The target was a methyltransferase domain-containing protein from Streptomyces, possibly a single domain of a larger chain.

Target sequence: MTDEREHGDTTAQPPDWDARAARFDDEPDHGLRDPAVRSAWAARLSSWLPGHPAEVLCGPAEAPPVGERRFDVVLVRHVLWALPDQARALRHWRRLLRPGGRFVLVEGVWGELHLVGVPADRLLALLAPLTAGARVERLSGDSVLWGKEVTDERYAVVAGV

Its site combined two strands, His52 to Pro60 and Val73 to Arg77, with a helical face running from Arg38 to Ser46 and several neighbouring loops. The binder was a 63-residue minibinder.

Starting sequence: VRVFVHILESPDGRAVLVLDLPPPSPENPRPRELTRADEERGELFAELLREIARAARRRRRRR

Predicted starting complex, target first:
């Protein structure tokens, strides 16, 4: 059995993207040791975040153990997809925002994993009762962020309260 | 679901909360208990945030 069609249209792939994509998905750091991947995420994070790291701790995402602290920005990257009750989590995180604060929510839809993830229109609907307005930054075109070319949704929603 | 929680604060009182996990993958289509590799990833991400802060300070100090 030969595969006749697909050879001539594999397109502008860098060498061996399929093998690179497999290693990217299997590595626990998802490419954060790769200088190009780190630099790409550094650029995105720099555009969204003020301030300097002060503390790292571990806790439940739906109710982070932050005590009475409140924040000017709540950035959540690749967490919402994993939660059983997204609306409840967003309501909790909303309470952590100071007046005039904002969400930055980085999510996507992984077509090759049976559409696991959070579609942008669903996230916008969940945010509508919690925020004054929102915009979407599409990230699918920045293949370095993902370790491969992607055609499904990858995005950041920025939503002020 | 357990995550690493990063808190960023600036001298002027601005504060940021960051929650981060790896995206879904074929081996881990759902979150699971944190492993040693997950702890190492959390440390790598924290270092990335520190690198961003250092770079911002260098830009402000150049003439």
């Amino acid at each position: 059995m030969t595969d006749e069609r697909e050879h001539g249209d594999t397109t502008a792939q860098p060498p061996d993207w399929d093998a690179r994509a497999a290693r990217f998905d299997d590595e626990p750091d998802h490419g954060l040791r790769d200088p190009a991947v780190r630099s790409a995420w550094a650029a995105r994070l720099s555009s969204w975040l003020p301030g300097h790291p002060a503390e790292v701790l571990c806790g439940p995402a739906e109710a982070p153990p932050v005590g009475e602290r409140r924040f000017d920005v709540v950035l959540v990257r690749h967490v919402l997809w994993a939660l059983p009750d997204q609306a409840r989590a967003l309501r909790h995180w909303r309470r952590l925002l100071r007046p005039g604060g904002r969400f930055v929510l980085v999510e996507g839809v992984w077509g090759e994993l049976h559409l696991v993830g959070v579609p942008a229109d669903r996230l916008l609907a969940l945010l509508a009762p919690l925020t004054a307005g929102a915009r979407v930054e599409r990230l699918s075109g920045d293949s370095v962020l993902w370790g491969k070319e992607v055609t499904d949704e990858r995005y950041a929603v920025v939503a002020g309260v | 679901v357990r995550v690493f929680v990063h808190i960023l604060e600036s001298p002027d009182g601005r504060a940021v909360l960051v929650l981060d996990l790896p995206p879904p993958s074929p081996e881990n289509p759902r979150p699971r208990e944190l492993t040693r590799a997950d702890e190492e990833r959390g440390e790598l991400f924290a270092e990335l945030l520190r690198e961003i802060a250092r770079a911002a300070r260098r830009r402000r100090r150049r003439r």

Two binder strands paired with the target strands through backbone hydrogen bonds. A proline-rich binder loop lay near the target's Trp81 and Trp110, and a binder helix covered the helical face. Every structure and binding outcome here came from computation, not experiment. Each mutant carried three replacements in the binder and was compared with the current lead, initially the starting design.

The first mutant combined V5K, P24V and L48D, and it was predicted to bind far more loosely than the current lead. No reliable bound arrangement emerged, so only the old contacts offered clues. The binder's Val5 had rested against target Leu57 and Pro64, its Pro24 against target Trp81, Trp110 and Val116, and its Leu48 against target Arg38, Ala42 and Leu45. Burying a charge costs it its surrounding water, so lysine and aspartate were plausible liabilities in these largely nonpolar places.

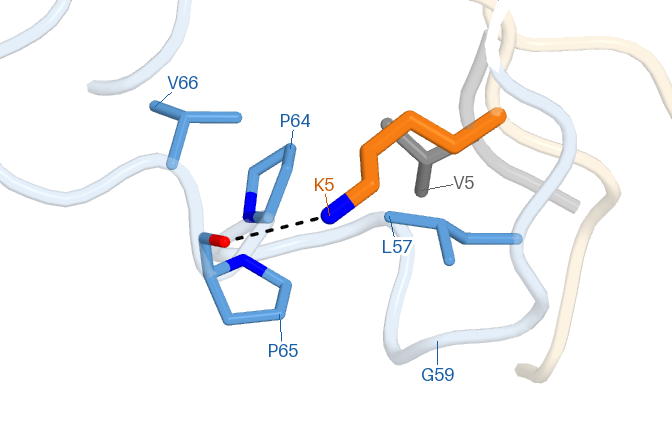
V5K near target Leu57 and Pro64, with the old side chain gray, the new one orange and target residues blue. Dashes in these pictures mark polar contacts in a single prediction; some don't hold up in repeat predictions, and the text doesn't count them.

V3A, V16G and I52V seemed to enhance predicted affinity, and this mutant became the current lead. In the binder's first strand, Ala3 kept the backbone hydrogen bond to target Gly59 but gave up valine's contacts with Ala61 and Val79. In the second, Gly16 only grazed target Pro50 and Val73, while Val52 in the binder helix retained the same neighbours as isoleucine. The binder's Val1 gained a contact with target Ala82. All three side chains had shrunk, perhaps letting the binder settle more comfortably, but none could be credited alone.

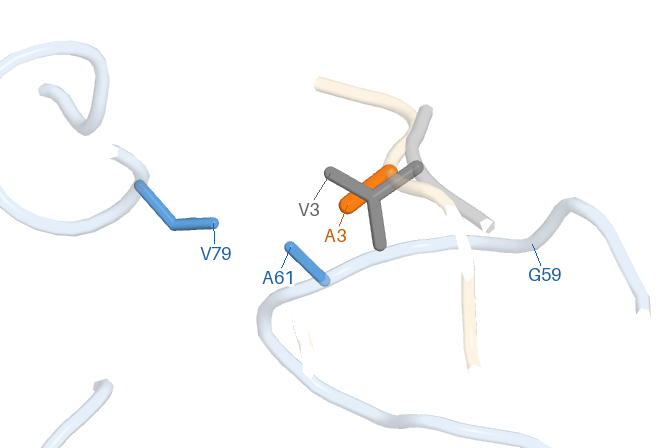
V3A beside target Gly59, Ala61 and Val79.

The flag on R2E, G42A and A46D was for little change in predicted affinity, and the lead stayed. The binder's Glu2 still lay against target Cys58 and Gly59, though without arginine's hydrogen bond to the Cys58 backbone. In the binder helix, position 42 made no lasting target contact before or after, and Asp46 reached target Pro53 and Val56. The tolerated charge reversal suggested that position 2 did not need to be positive.

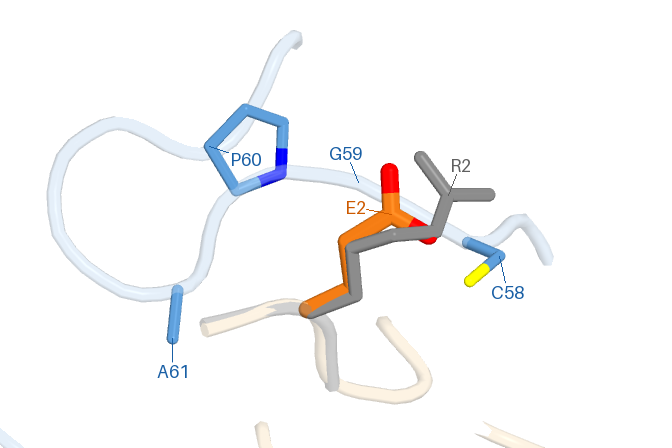
R2E beside target Cys58 and Gly59.

With R2W, A3S and L44H under evaluation, the model gave a looser binder than the current lead. The binder's Trp2 added contact with target Pro60 but lost the hydrogen bond to Cys58, and its Ser3 preserved the strand pairing. In the helix, Leu44 had touched target Leu32 and Arg33, whereas histidine touched only Leu32. A polar ring may have fitted there less well than leucine.

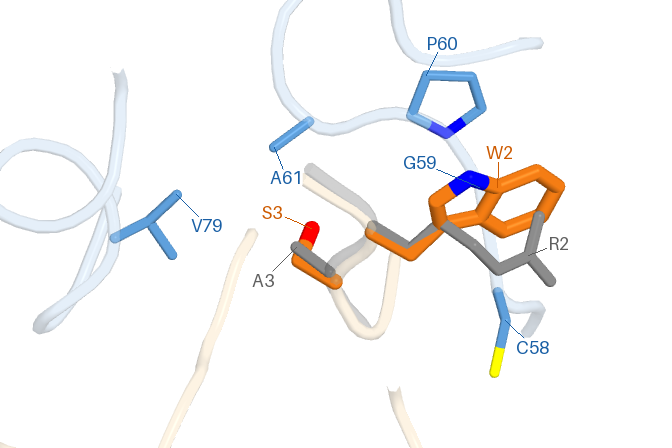
R2W and A3S near target Cys58, Gly59, Pro60 and Val79.

R30H, R57E and R59K appeared to leave predicted affinity intact, and they were not adopted. Binder positions 30 and 57 only brushed target Trp81 and His52, respectively, with either side chain. Lys59, late in the binder helix, lost the hydrogen bond that arginine had made to target Ser46. These peripheral arginines seemed to contribute little.

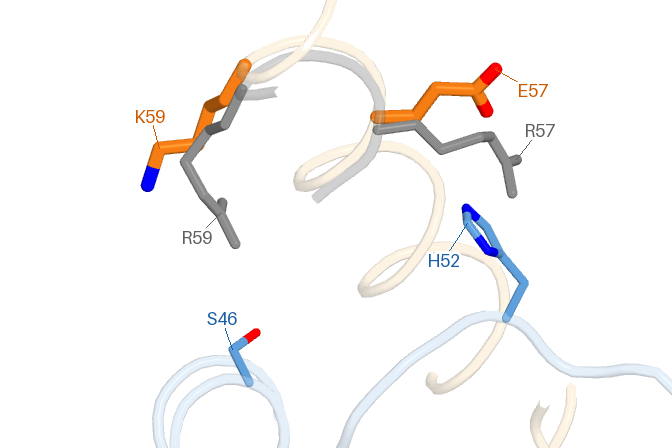
R57E and R59K near target His52 and Ser46.

L21P, P26R and L44I were flagged for a large loss of predicted affinity. The binder's Leu21 had formed a backbone hydrogen bond with target Arg77 just beyond the second strand. Proline, which has no amide hydrogen to donate, lost that bond. Further along the binder loop, Arg26 gave up contacts with target Asp25, Asp26 and Leu113, while Ile44 in the helix traded target Arg33 for Asp29. The broken backbone bond was a likely contributor, though it was not tested alone.

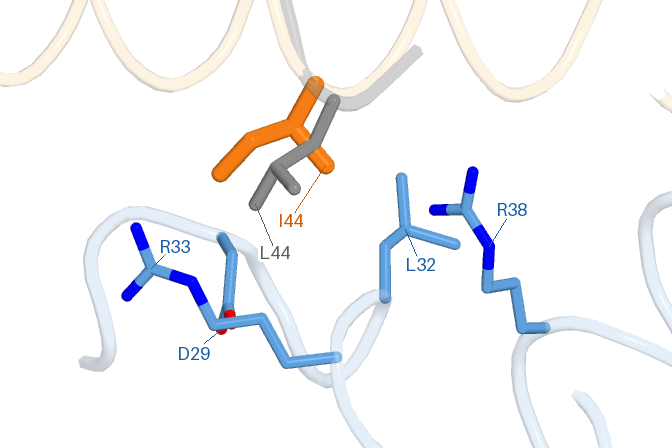
L44I among target Asp29, Leu32, Arg33 and Arg38.

The mutant carrying E9S, R14Y and A15N was modelled as binding about as tightly as the current lead, which remained in place. The binder's Ser9 lost the backbone pairing with target His52 and hydrogen-bonded to Arg69 instead, and the binder's Ile7 lost its backbone bond to target Ala54. In the second strand, Tyr14 added a contact with target Val73 and a hydrogen bond to Arg102, while Asn15 kept all of alanine's contacts. Gains on one strand may have offset losses on the other.

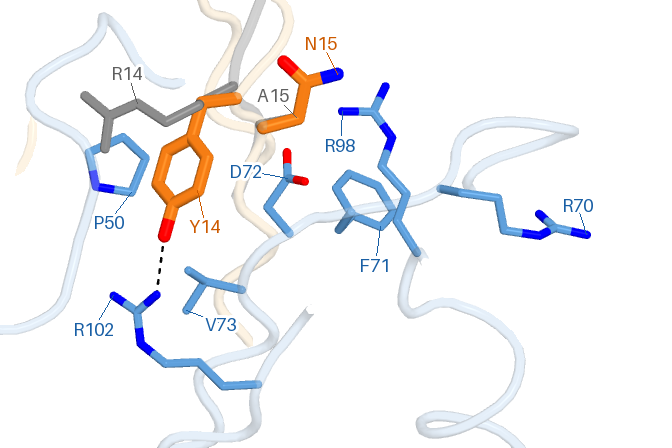
A15N and R14Y near target Pro50, Phe71, Asp72 and Arg102.

L21G, P26A and R41E seemed to raise the computed affinity, and this mutant became the current lead. The binder's Arg41 had sat close to target Arg77, one positive charge beside another. Glutamate removed that pairing, lay against target Gly31 and Leu32, and hydrogen-bonded to the Leu32 backbone. In the binder loop, Gly21 kept the backbone bond to target Arg77 while giving up Val79, and Ala26 only grazed target Phe24.

Elsewhere, the binder's Ala3 reached target Val79, its Leu17 reached Val66, and its Pro22 gained a backbone hydrogen bond to Trp81. Relief of repulsion and a more adaptable loop were both reasonable explanations, and this mutant could not separate them.

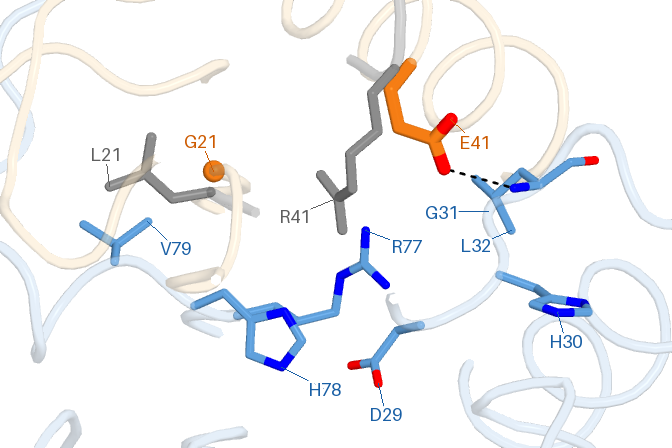
R41E and L21G near target Gly31, Leu32, Arg77 and Val79.

The flag on A15M, P24L and E41D was for a steep fall in predicted affinity. Asp41, one methylene shorter than glutamate, moved its hydrogen bond from target Leu32 to the backbone of Asp29, placing two negative charges close together. The binder's Leu24 lost target Val116, and its Pro22 lost the bond to target Trp81. Met15 added contacts with target Arg69 and Arg98 without rescuing the mutant. Length, as well as charge, appeared to matter at binder position 41.

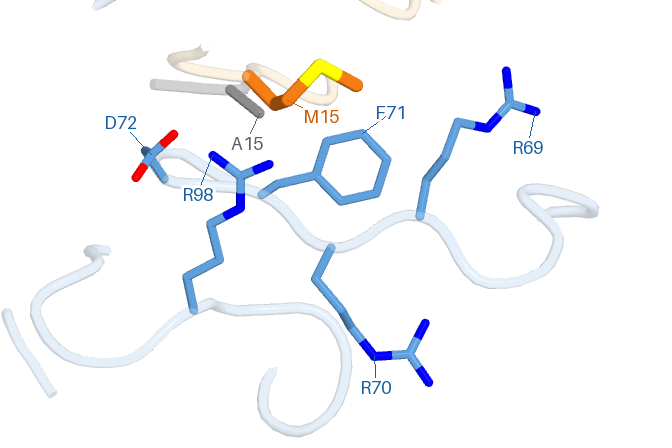
A15M near target Arg69, Phe71 and Arg98.

When P23M, A26V and P31F were evaluated, the result was predicted to bind more loosely than the current lead. All three binder loop positions kept their target neighbours: His78 and Trp110 for Met23, marginally Phe24 for Val26, and Trp81 and Ala82 for Phe31. Only the contact between binder Ala3 and target Val79 disappeared, so the contacts explained little. Proline restricts the backbone, and removing two may have left the loop less well shaped for binding.

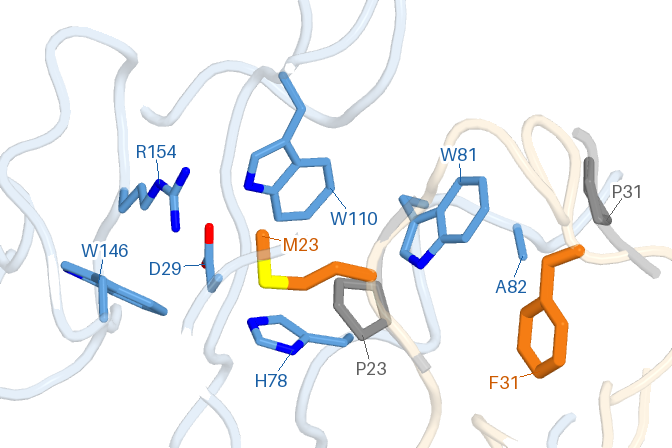
P23M and P31F near target His78, Trp81, Ala82 and Trp110.

H6Q, A15L and A26L appeared to diminish predicted affinity. The binder's Gln6 touched target Val56 as histidine had, Leu15 extended to target Arg69 and Arg98, and Leu26 stayed at the fringe of the interface. Meanwhile, the binder's first strand lost contacts with target Val79, Arg69 and Ala54 and gained others with Val66 and Gly51. This reshuffling pointed to no clear cause.

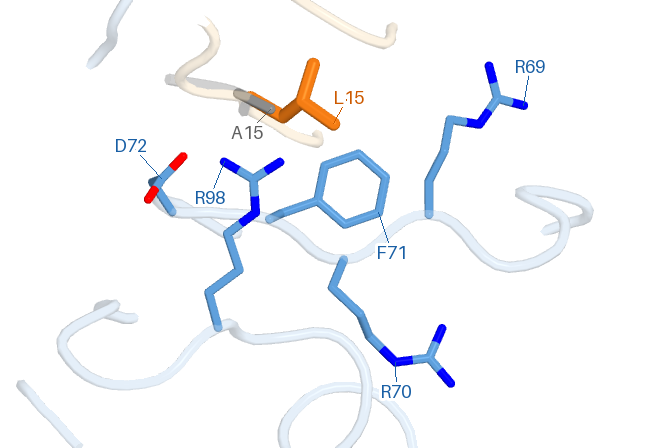
A15L near target Arg69, Phe71 and Arg98.

A3M, L8A and R50V were flagged for a large drop in computed affinity. The binder's Leu8 had lain against target Leu49, His52 and Pro53, and alanine reached only His52, probably leaving nonpolar surface uncovered. Met3 added target Ala61, but its binder neighbours suffered: Val1 lost target Ala82, and Arg2 lost its hydrogen bond to Cys58. This hinted at crowding, consistent with the earlier gain when position 3 was among those made smaller. Val50 in the binder helix kept its contact with target Pro53.

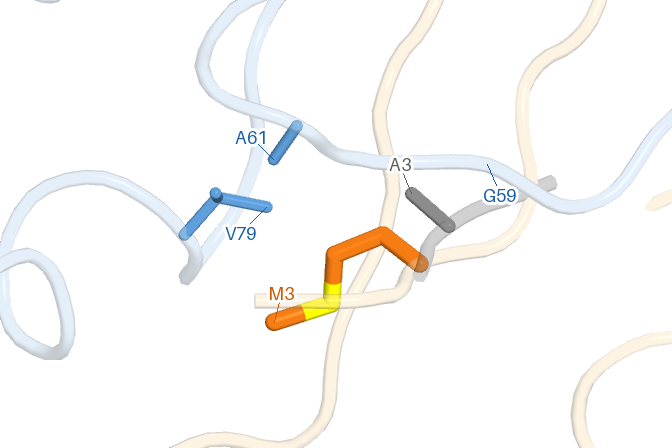
A3M beside target Gly59, Ala61 and Val79.

The mutant with V1W, V5S and A15K came out as a looser predicted binder than the current lead. The binder's Trp1 added target Val79, and its Lys15 added target Arg98. Ser5 kept the backbone bond to target Leu57 but lost valine's side-chain contacts with Leu57 and Pro64. Both polar residues tried at binder position 5 had thus appeared in poorer mutants, suggesting that this patch needed nonpolar cover.

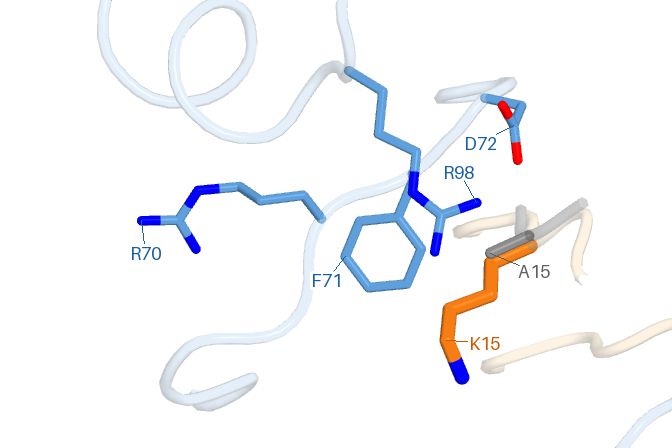
A15K near target Phe71, Asp72 and Arg98.

L8K, R30K and F45L seemed to weaken modelled binding. In the binder helix, Phe45 had spanned target Leu32, Leu45 and Arg77, whereas leucine reached only Leu32. The nearby binder residues Leu44 and Leu48 also lost a backbone hydrogen bond to target Arg38 and a contact with Leu32, respectively. Lys8 gained a hydrogen bond to the target's Gly51 backbone but lost Pro53, and Lys30 remained peripheral. The broad aromatic ring probably filled space that leucine could not.

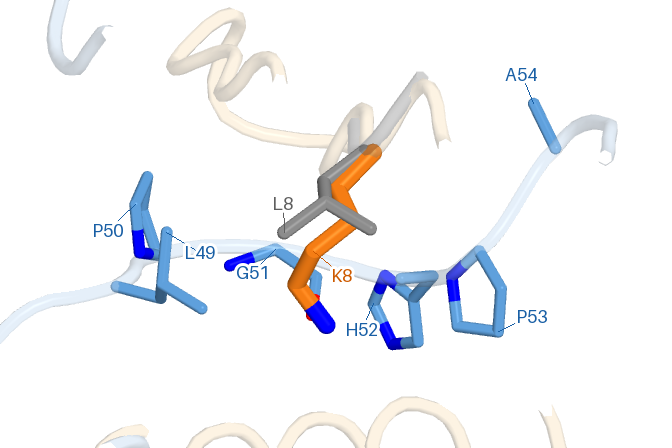
L8K near target Leu49, Gly51, His52 and Pro53.

The flag on G21S, E51D and R57P was for a loss of predicted affinity. The binder's Ser21 kept the backbone bond to target Arg77 and touched Val79, while its Ala3 lost Val79, suggesting that the two competed for space. Asp51 preserved the salt bridge to target Arg38. Pro57 made no stable target contact, though proline may have disturbed the binder helix. The binder's Glu41 also lost target Gly31 and now lay near the like-charged Asp29.

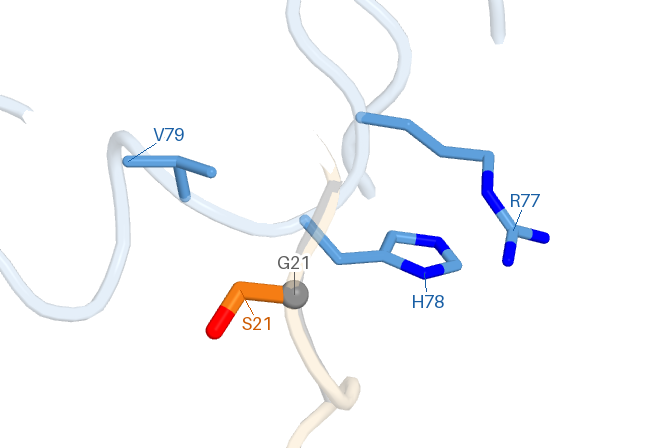
G21S beside target Arg77, His78 and Val79.

With A15L, L19Y and E51D under evaluation, the prediction was for a much looser binder than the current lead. In the binder's second strand, Leu19 had nestled among target Pro64, Val76 and Trp93. Tyrosine kept these, added Ala61 and hydrogen-bonded to Trp93, but its bulk and hydroxyl may have suited this nonpolar pocket poorly. Leu15 again reached target Arg98. This time Asp51 lost the salt bridge to target Arg38, so the shorter acid seemed a less dependable partner than glutamate.

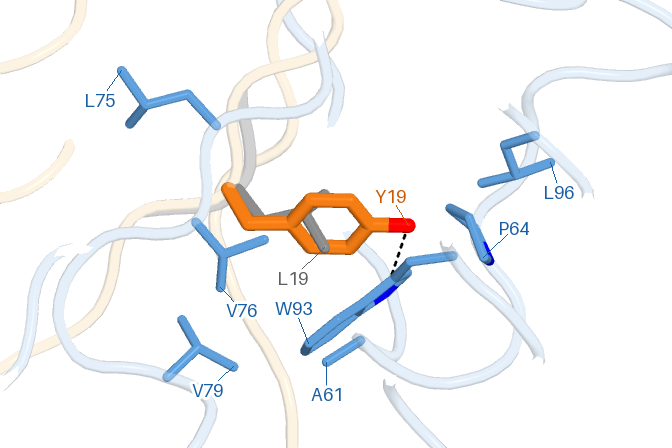
L19Y among target Ala61, Pro64, Val76 and Trp93.

H6G, E9L and S10Y appeared to reduce computed affinity. All lay in the binder's first strand. Gly6 lost target Val56, and Leu9 lost the backbone bonds to target His52, although Tyr10 gained contacts with Pro50 and His52. The binder's Ile7 also lost its bond to target Ala54. Similar fraying had been tolerated in the E9S mutant, so the difference may have lain in that mutant's compensating bonds or in glycine's poor ability to support a strand.

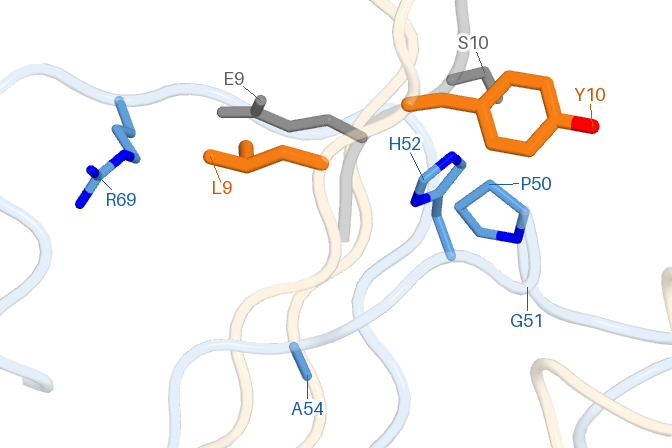
E9L and S10Y near target Pro50, His52, Ala54 and Arg69.

R2Y, A15R and A26P were flagged as making little difference to predicted affinity, and the lead was kept. The binder's Tyr2 exchanged the hydrogen bond to target Cys58 for contact with Pro60, and its Pro26 only skimmed the target. Arg15 preserved the backbone bonds to target Asp72 and Val73 despite lying near the positive Arg98. Those bonds had survived every replacement at binder position 15, suggesting that it contributed mainly through its backbone.

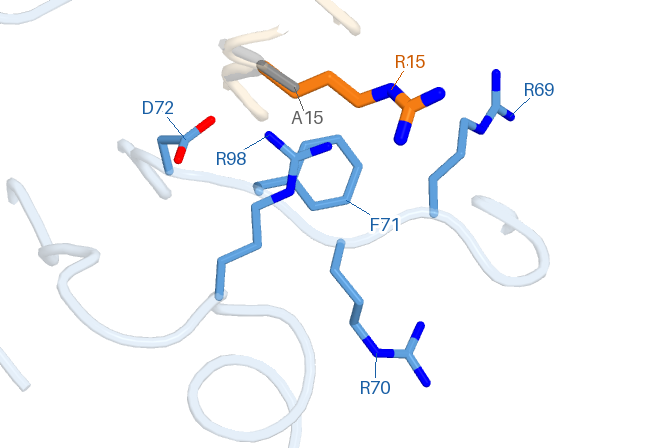
A15R near target Arg69, Phe71, Asp72 and Arg98.

The best design overall was therefore the lead carrying V3A, V16G, I52V, L21G, P26A and R41E. It was predicted to bind far better than the starting design, with a confidently modelled interface.

Final sequence: VRAFVHILESPDGRAGLVLDGPPPSAENPRPRELTRADEEEGELFAELLREVARAARRRRRRR

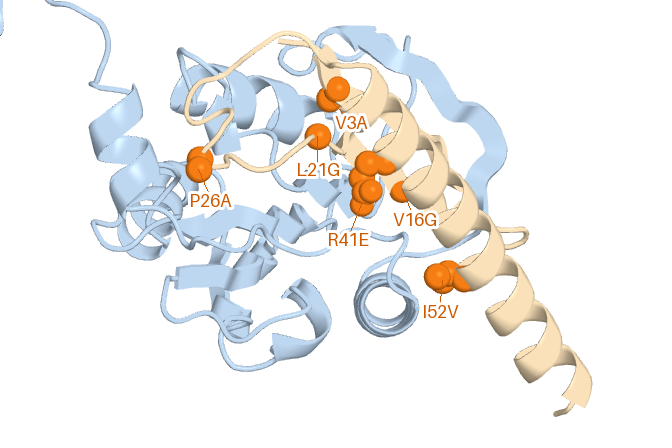
The final complex, with the target pale blue, the binder pale orange and the side chains that differ from the start as orange spheres.

The predictions favored a binder whose two strands paired with the target along His52 to Ala61 and Asp72 to Arg77. Since replacements always came in groups, the side-chain preferences were inferences. The strands did best with moderate nonpolar residues: Val5 against target Leu57 and Pro64, Leu8 against Leu49 and Pro53, and Leu19 beside Val76 and Trp93. Small residues suited binder positions 3 and 21 near target Val79, and prolines at 23, 24 and 31 suited the surface around target Trp81 and Trp110.

In the binder helix, the predictions favored Leu44, Phe45 and Leu48 over the patch around target Leu32 and Leu45. Glutamates bordered it, with Glu40 facing target Arg33, Glu41 at the Leu32 backbone and Glu51 facing Arg38. They disfavored polar residues on the nonpolar patches, proline at binder position 21, shortened acids at 41 and 51, and extra bulk at 3 and 19. Larger side chains at binder positions 2 and 15 often touched more of the target, but never appeared in a mutant predicted to bind better.